# Fitting an antibody to a NYN domain protein

The target is a NYN domain-containing protein from Suessiales, possibly just one domain of it. Its site combines a helix face with neighbouring strands and a loop near the C-terminus.

Target sequence: MAKRCTLLMDSDVHGPPSWPVALEVVRSEGSLVSASIFIAEGTGFTMDTDWGKRLQELGIEPKVVPAKEASIELCAEAMRLVMEEDVNVVCLAVKEDDFATLSQKLRTAGNTAGKQFSILEIGSLGDS

Starting antibody Fv: VH: EVQLVESGGGLVQPGGSLRLSCAASGFNLEYIAMHWVRQAPGKGLEWVAYIFPYQGKTSYADSVKGRFTISADTSKNTAYLQMNSLRAEDTAVYYCARSSRLYKGALDYWGQGTLVTVSS VL: DIQMTQSPSSLSASVGDRVTITCRASQSISDYLAWYQQKPGKAPKLLIYSATDLESGVPSRFSGSRSGTDFTLTISSLQPEDFATYYCQQFDKSTGTATFGQGTKVEIK

Predicted starting complex, target first:
Amino acid sequence: MAKRCTLLMDSDVHGPPSWPVALEVVRSEGSLVSASIFIAEGTGFTMDTDWGKRLQELGIEPKVVPAKEASIELCAEAMRLVMEEDVNVVCLAVKEDDFATLSQKLRTAGNTAGKQFSILEIGSLGDS
Amino acid sequence: EVQLVESGGGLVQPGGSLRLSCAASGFNLEYIAMHWVRQAPGKGLEWVAYIFPYQGKTSYADSVKGRFTISADTSKNTAYLQMNSLRAEDTAVYYCARSSRLYKGALDYWGQGTLVTVSS
Amino acid sequence: DIQMTQSPSSLSASVGDRVTITCRASQSISDYLAWYQQKPGKAPKLLIYSATDLESGVPSRFSGSRSGTDFTLTISSLQPEDFATYYCQQFDKSTGTATFGQGTKVEIK
């Protein structure tokens, strides 16, 4: 099977300097199907901000979500990509403490849907 | 497409030095682990050295520590193995090979190898 | 230092046979184990990564399994192109080091 990868980032962990690195790491695994970053409402983010311009340059889709719902929305998007876009590698750039919880939720959802995919932690490349 | 091309092998006397190169294309070497693996004639595979350029991490097999140095020039997308104080038992085909994070140290792409012969 | 004990060192088999090759790690290595095939004069080719995952383009007759520190490569029905030497390899992410097994030569009977 060809590796079809998605990158899902939590804006709380990775700022603009780490975005190109995360993309390159994911591209080293296979074809990049999509890249998204989950941004909390009320942060002042718009497409006209420095972040918005940088995300557009890099091809990373911003997803503005309620602050308490980032994990739910991330899992929903991951499963959509697995089911609808044939993604088979889900790359997570999230807080270290959140990775274990999100991985477990995604494995459970994948088992329920009869889908196999790999989950790759990106945050460990960002610890320097 | 990913390609790795080794060069720099040849005949050298014991105690001599040689520098191997591994030119990489189709990926950015900075974010990929690169390994050297050798195989003496008629023998098995022996891991030699590792570099992960982004974090500046390197490691070596005990058999080559203090004599060999692995390095990378990310601007040229090339890894190197500087081999000093060469011995007859260093005679081997030397492969460079890469590993991405998903593969957990498995070597998904290999070069064709370059022969190093250490003979008096 | 993590040692990999691979067995057997050689075996003879016929086309259609089921072949198993084992590697044992001297300590826990989780699933950081790979299997390679090598033919004379060629670089090794990755077959299995993460102990059980089949590399892209590798025939489904190859499979990997794990029980604790014991790892097995299985060829369910040996084909003429499968006569080769096979290696296991572990990676220790804590030290950045690796070790290969001694190899298993699979020969035509």

Binder residues carry H: for heavy chain or L: for light, target residues have no prefix, and numbering is sequential along each chain. All structures and outcomes here are computed, and none has been checked by experiment.

Initially, CDR-H1 and CDR-H2 lean on the helix at Val21, Glu24 and Ser28, while CDR-H3 hydrogen-bonds to Ser28 and Glu29 and reaches Leu120 and Leu125.

## 1. H:Leu102Met

H:Leu102 rests against Glu29 and hydrogen-bonds to it through its own backbone. What happens with a more flexible methionine?

The variant underperforms badly in silico, so the starting design stays. No reliable pose emerges to explain why.

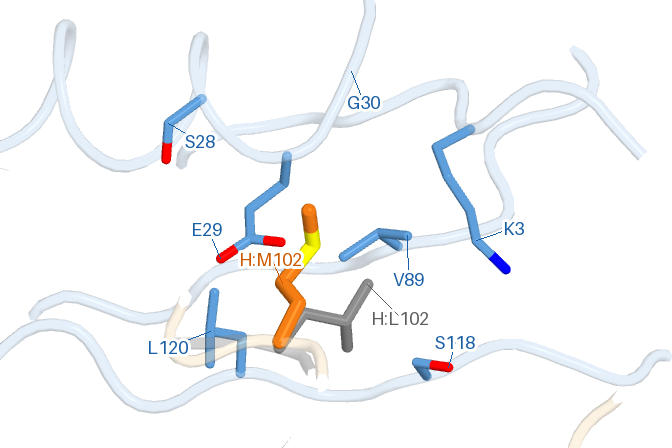
H:Leu102Met overlaid on the earlier pose near Glu29 and Leu120, with the old side chain gray, the new orange and target residues blue. Dashes in these pictures mark polar contacts in a single prediction; only those that persist from model to model count as bonds in the text.

## 2. H:Leu102Met/H:Tyr103Arg

Next to that leucine, H:Tyr103 only grazes Lys3 and Glu29. What if the methionine comes with an arginine there?

This pair is expected to be a much stronger binder and becomes the running best. The pose shifts: H:Met102 nestles among Val25, Glu29, Cys91, Leu120, Glu121 and Ile122, while H:Arg103 forms a salt bridge with Glu29 despite the positive Lys3 nearby. H:Lys104 pairs with Glu121, and H:Ser100 and H:Arg101 give up their hydrogen bonds to Glu29. Since methionine alone fares poorly, the arginine probably establishes the pose that accommodates it.

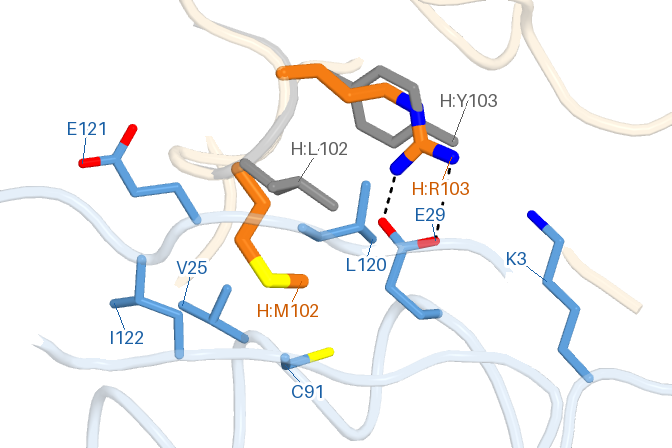
H:Leu102Met/H:Tyr103Arg near Val25, Glu29 and Leu120, with the old binder overlaid on the new pose.

## 3. H:Arg101Trp/H:Met102Phe

H:Arg101 touches Val25 and Leu125 and hydrogen-bonds to the Ser124 backbone, while H:Met102 occupies its largely hydrophobic niche. How do two aromatics compare?

By the model, they make binding far less likely, and both are dropped. There is no dependable pose, though the rings may simply be too bulky.

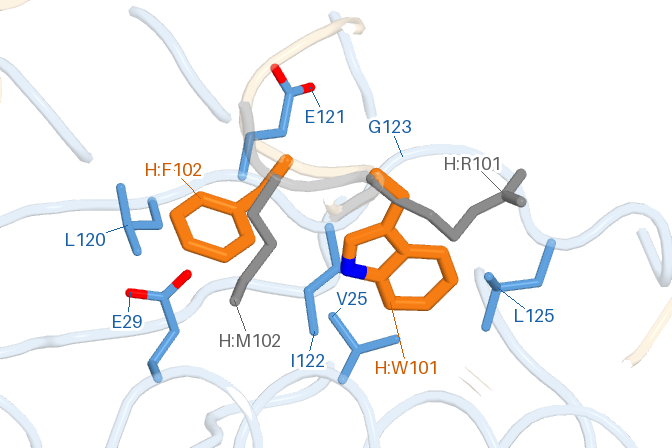
H:Arg101Trp/H:Met102Phe placed on the earlier pose beside Val25, Leu120 and Leu125.

## 4. H:Tyr31Phe/H:Arg103His

H:Tyr31 lies against Val21 and Glu24, and H:Arg103 pairs with Glu29. What follows from removing the first's hydroxyl and making the second histidine?

The result is far inferior by the score and is discarded. It cannot be placed with confidence. Histidine, shorter and mostly neutral, would probably forfeit the salt bridge, but either mutation could contribute.

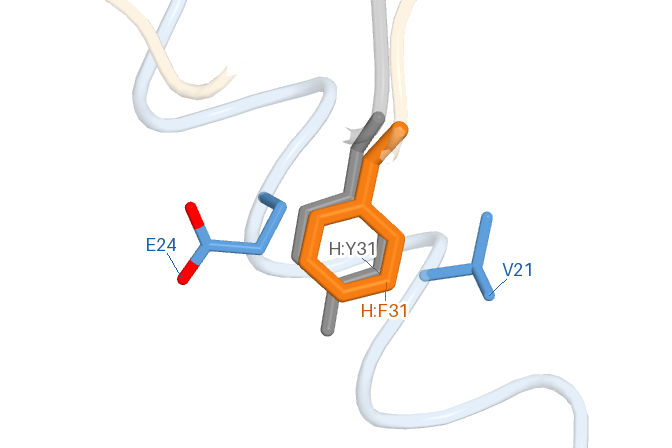
H:Tyr31Phe beside Val21 and Glu24.

## 5. H:Phe52Asp

Since the pose shifted, H:Phe52 has had no lasting contact with the target. Does an aspartate here matter?

It outperforms the running best in silico and replaces it. The aspartate makes no steady contact either. Elsewhere, H:Arg103 gains Leu120, while H:Arg101 lets go of Ser124 and Leu125. These changes offer no clear explanation, so the effect may be indirect.

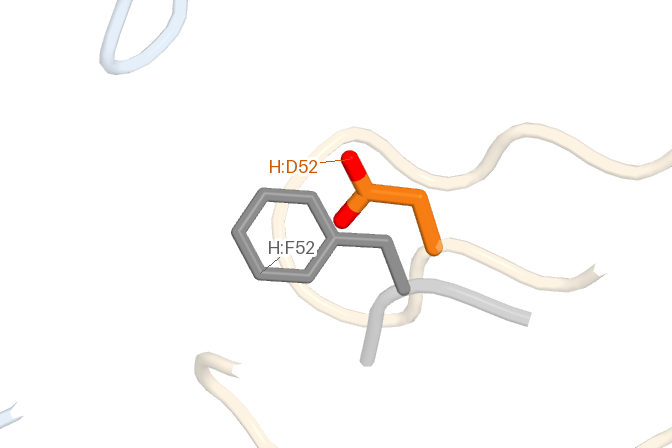
H:Phe52Asp, with no target residue close enough to draw.

## 6. H:Asp108Glu/H:Tyr109Phe

H:Asp108 sits near the like-charged Glu29, and H:Tyr109 just brushes Lys3. What do two conservative swaps do?

They are expected to reduce affinity and are left behind. H:Phe109 has no stable contact, and H:Arg101 gains a backbone hydrogen bond with Gly123. The longer acid remains near Glu29, so any repulsion presumably persists.

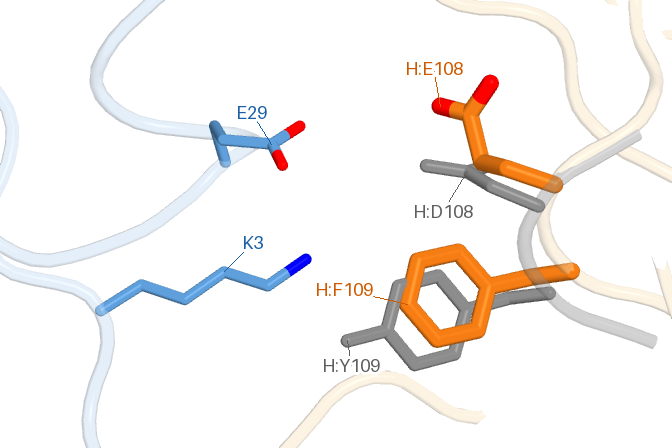
H:Asp108Glu/H:Tyr109Phe with Lys3 and Glu29.

## 7. H:Arg98Lys

H:Arg98 presses against Ser28 and hydrogen-bonds to its backbone. How does lysine, with the same charge, fare?

A much weaker binder is predicted, so arginine stays. Yet lysine keeps both interactions, and new ones appear, including a hydrogen bond from H:Ser100 to Glu29. The contacts do not explain the drop; perhaps arginine's broad guanidinium group also supports the loop.

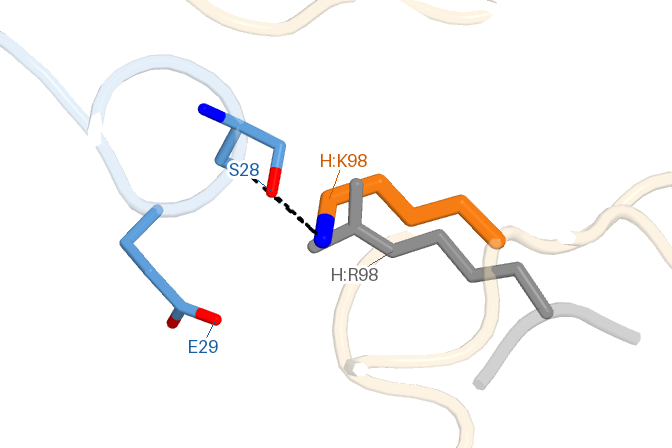
H:Arg98Lys next to Ser28 and Glu29.

## 8. H:Met102Leu

H:Met102 spans the gap from the helix to Cys91 and residues Leu120 through Ile122. With H:Arg103 in place, what does restoring leucine do?

Leucine is inferior by the score, and methionine is retained. The branched side chain no longer reaches Glu121, and H:Arg103 loses Leu120. Methionine's length seems to suit this pose, although step 1 shows the opposite preference beside H:Tyr103.

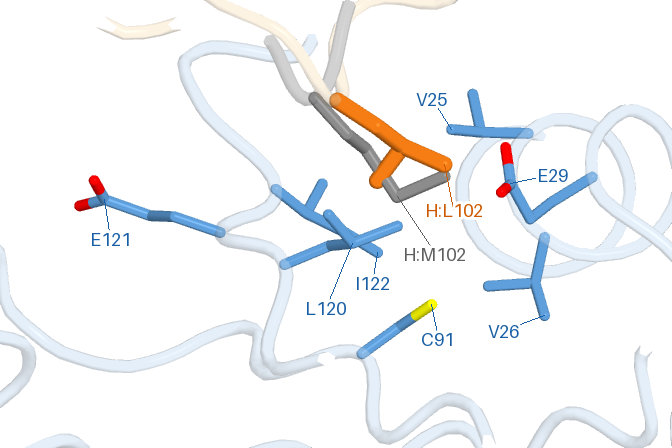
H:Met102Leu among Val25, Cys91, Leu120, Glu121 and Ile122.

## 9. H:Tyr31Pro/H:Tyr54Thr

Both tyrosines touch Val21. H:Tyr31 also meets Glu24, while H:Tyr54 lies against Leu125 and hydrogen-bonds to its backbone. What if both shrink?

The design underperforms by a wide margin in silico and is set aside. Proline keeps only Glu24, and threonine scarcely reaches Val21. H:Asn28 gains a hydrogen bond to Glu24, but H:Arg101 loses Val25 and H:Arg103 loses Leu120. Uncovering the helix's hydrophobic face is a plausible cause.

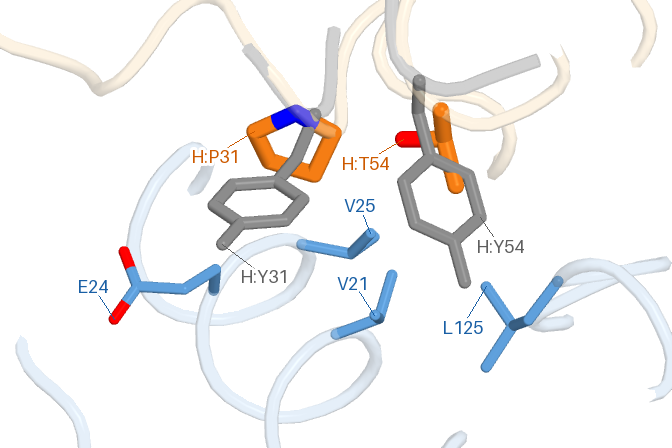
H:Tyr31Pro/H:Tyr54Thr near Val21, Glu24, Val25 and Leu125.

## 10. H:Ala33Pro/H:Tyr54Val

H:Ala33 has no regular partner on the target. Suppose it becomes proline while H:Tyr54, against Val21 and Leu125, becomes valine: which way does the prediction move?

The pair is expected to enhance affinity and is carried forward. Valine gives up Leu125 but holds Val21. H:Ile32 now meets Val25, H:Gln55 meets Gly126, and H:Arg101 bonds backbone to backbone with Gly123. Valine may preserve hydrophobic cover while proline stiffens CDR-H1, but their contributions cannot be separated.

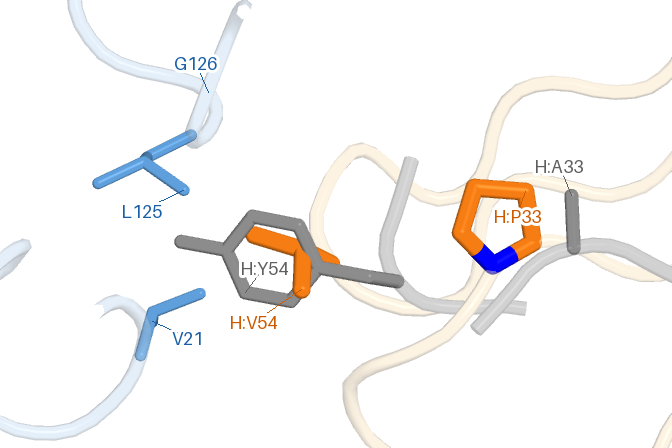
H:Ala33Pro/H:Tyr54Val with Val21, Leu125 and Gly126.

## 11. H:Asn28Ile/L:Lys93Tyr

H:Asn28 makes only glancing contact with Glu24, as does L:Lys93 with Glu96. What do less polar residues bring to these edges?

Binding becomes less likely, by the model, and the running best stands. The tyrosine touches and hydrogen-bonds to Ser124, while the isoleucine remains marginal. The salt bridge from H:Lys104 to Glu121 disappears, which may outweigh added contacts along the target's loop.

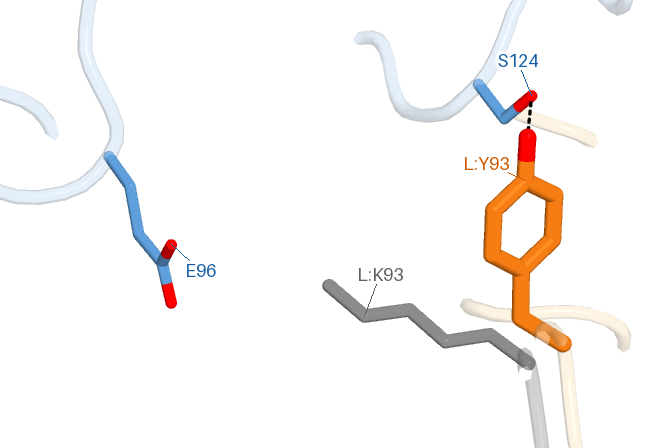
L:Lys93Tyr near Glu96 and Ser124.

## 12. H:Ser100Gly/L:Asp53Tyr

H:Ser100 skims Val25 and Glu29, and L:Asp53 forms a salt bridge with Arg107. How do glycine and tyrosine perform in their places?

By the score they are markedly inferior, and neither is kept. Tyrosine lies against Arg107 without complementing its charge, and glycine makes no lasting contact. The lost ion pair, a floppier CDR-H3, or both could be responsible.

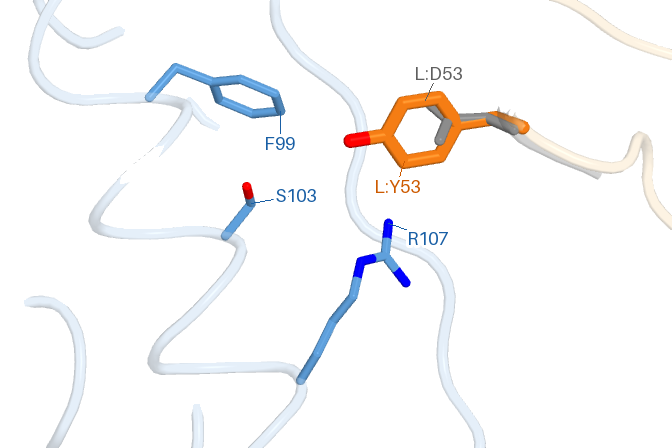
L:Asp53Tyr beside the target's Phe99, Ser103 and Arg107.

## 13. H:Leu29Ile/H:Arg103Thr

H:Leu29 has no consistent target contact, while H:Arg103 sits near both the attractive Glu29 and the repulsive Lys3. What comes of isoleucine at the first and neutral threonine at the second?

This variant is expected to be a far weaker binder and goes no further. Its pose is uncertain. As in step 4, losing the salt bridge is the likely cause, though a second mutation again clouds the inference.

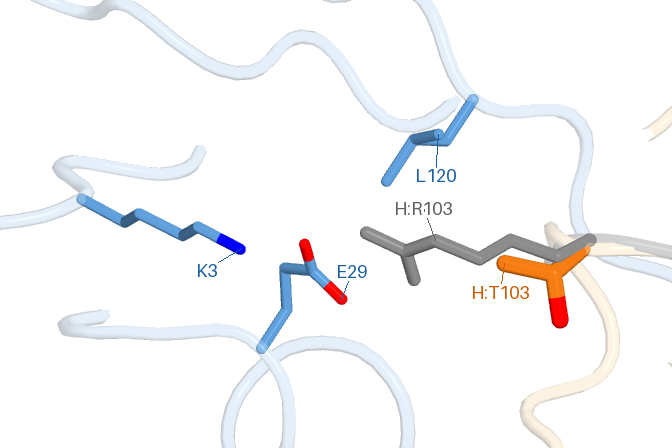
H:Arg103Thr superposed on the earlier pose near Lys3, Glu29 and Leu120.

## 14. H:Gln55Asn/L:Gly96Tyr

H:Gln55 rests against Gly126, and L:Gly96 has no settled contact. What about a shorter amide together with a new aromatic ring?

In silico, the pair outperforms the running best and takes its place. Asparagine adds a hydrogen bond to the Gly126 backbone, H:Val54 also reaches Gly126, and H:Arg101 regains Leu125. A closer fit to this loop may explain the gain, though the tyrosine, without steady target contact, could help indirectly.

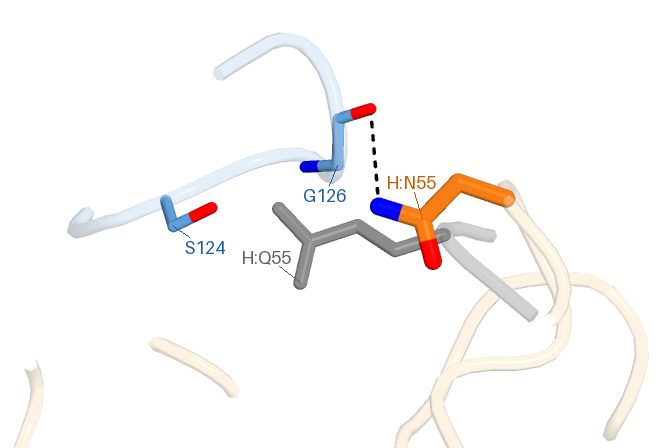
H:Gln55Asn with Ser124 and Gly126.

## The resulting design

The overall best comes from step 14 and far outperforms the start in silico, with a confidently predicted interface. It carries H:Ala33Pro/H:Phe52Asp/H:Tyr54Val/H:Gln55Asn/H:Leu102Met/H:Tyr103Arg/L:Gly96Tyr.

Its sequence: VH: EVQLVESGGGLVQPGGSLRLSCAASGFNLEYIPMHWVRQAPGKGLEWVAYIDPVNGKTSYADSVKGRFTISADTSKNTAYLQMNSLRAEDTAVYYCARSSRMRKGALDYWGQGTLVTVSS VL: DIQMTQSPSSLSASVGDRVTITCRASQSISDYLAWYQQKPGKAPKLLIYSATDLESGVPSRFSGSRSGTDFTLTISSLQPEDFATYYCQQFDKSTYTATFGQGTKVEIK

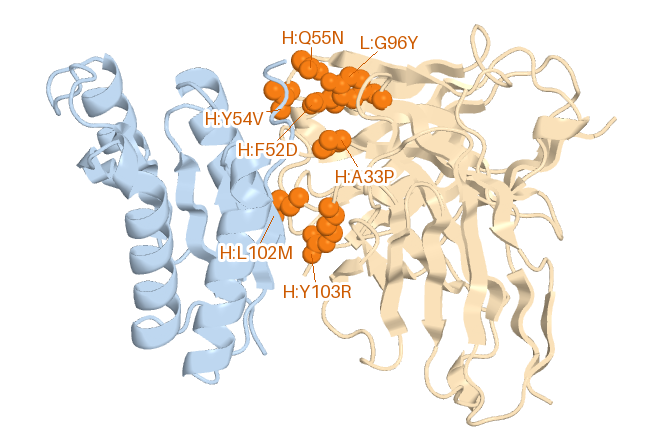
The whole final complex, with the target pale blue, the binder pale orange and side chains that differ from the start as orange spheres.

## What does this target want from a binder?

The predictions favor a CDR-H3 that combines a flexible hydrophobic side chain with positive charges. H:Met102 fits between helix and strands when accompanied by H:Arg103, which pairs with Glu29. H:Lys104 answers Glu121, H:Arg98 holds the Ser28 backbone, and H:Arg101 follows the loop from Gly123 to Leu125.

Around this core, they favor hydrophobic cover for Val21 and Val25 from H:Tyr31, H:Ile32 and H:Val54, and a short amide, H:Asn55, at Gly126.

They disfavor lysine at H:98 and, in this pose, leucine at H:102. Paired mutations also caution, less directly, against aromatics at H:101 and H:102, replacing H:Arg103, shrinking H:Tyr31 and H:Tyr54 together, and trading salt bridges for extra packing at the edges.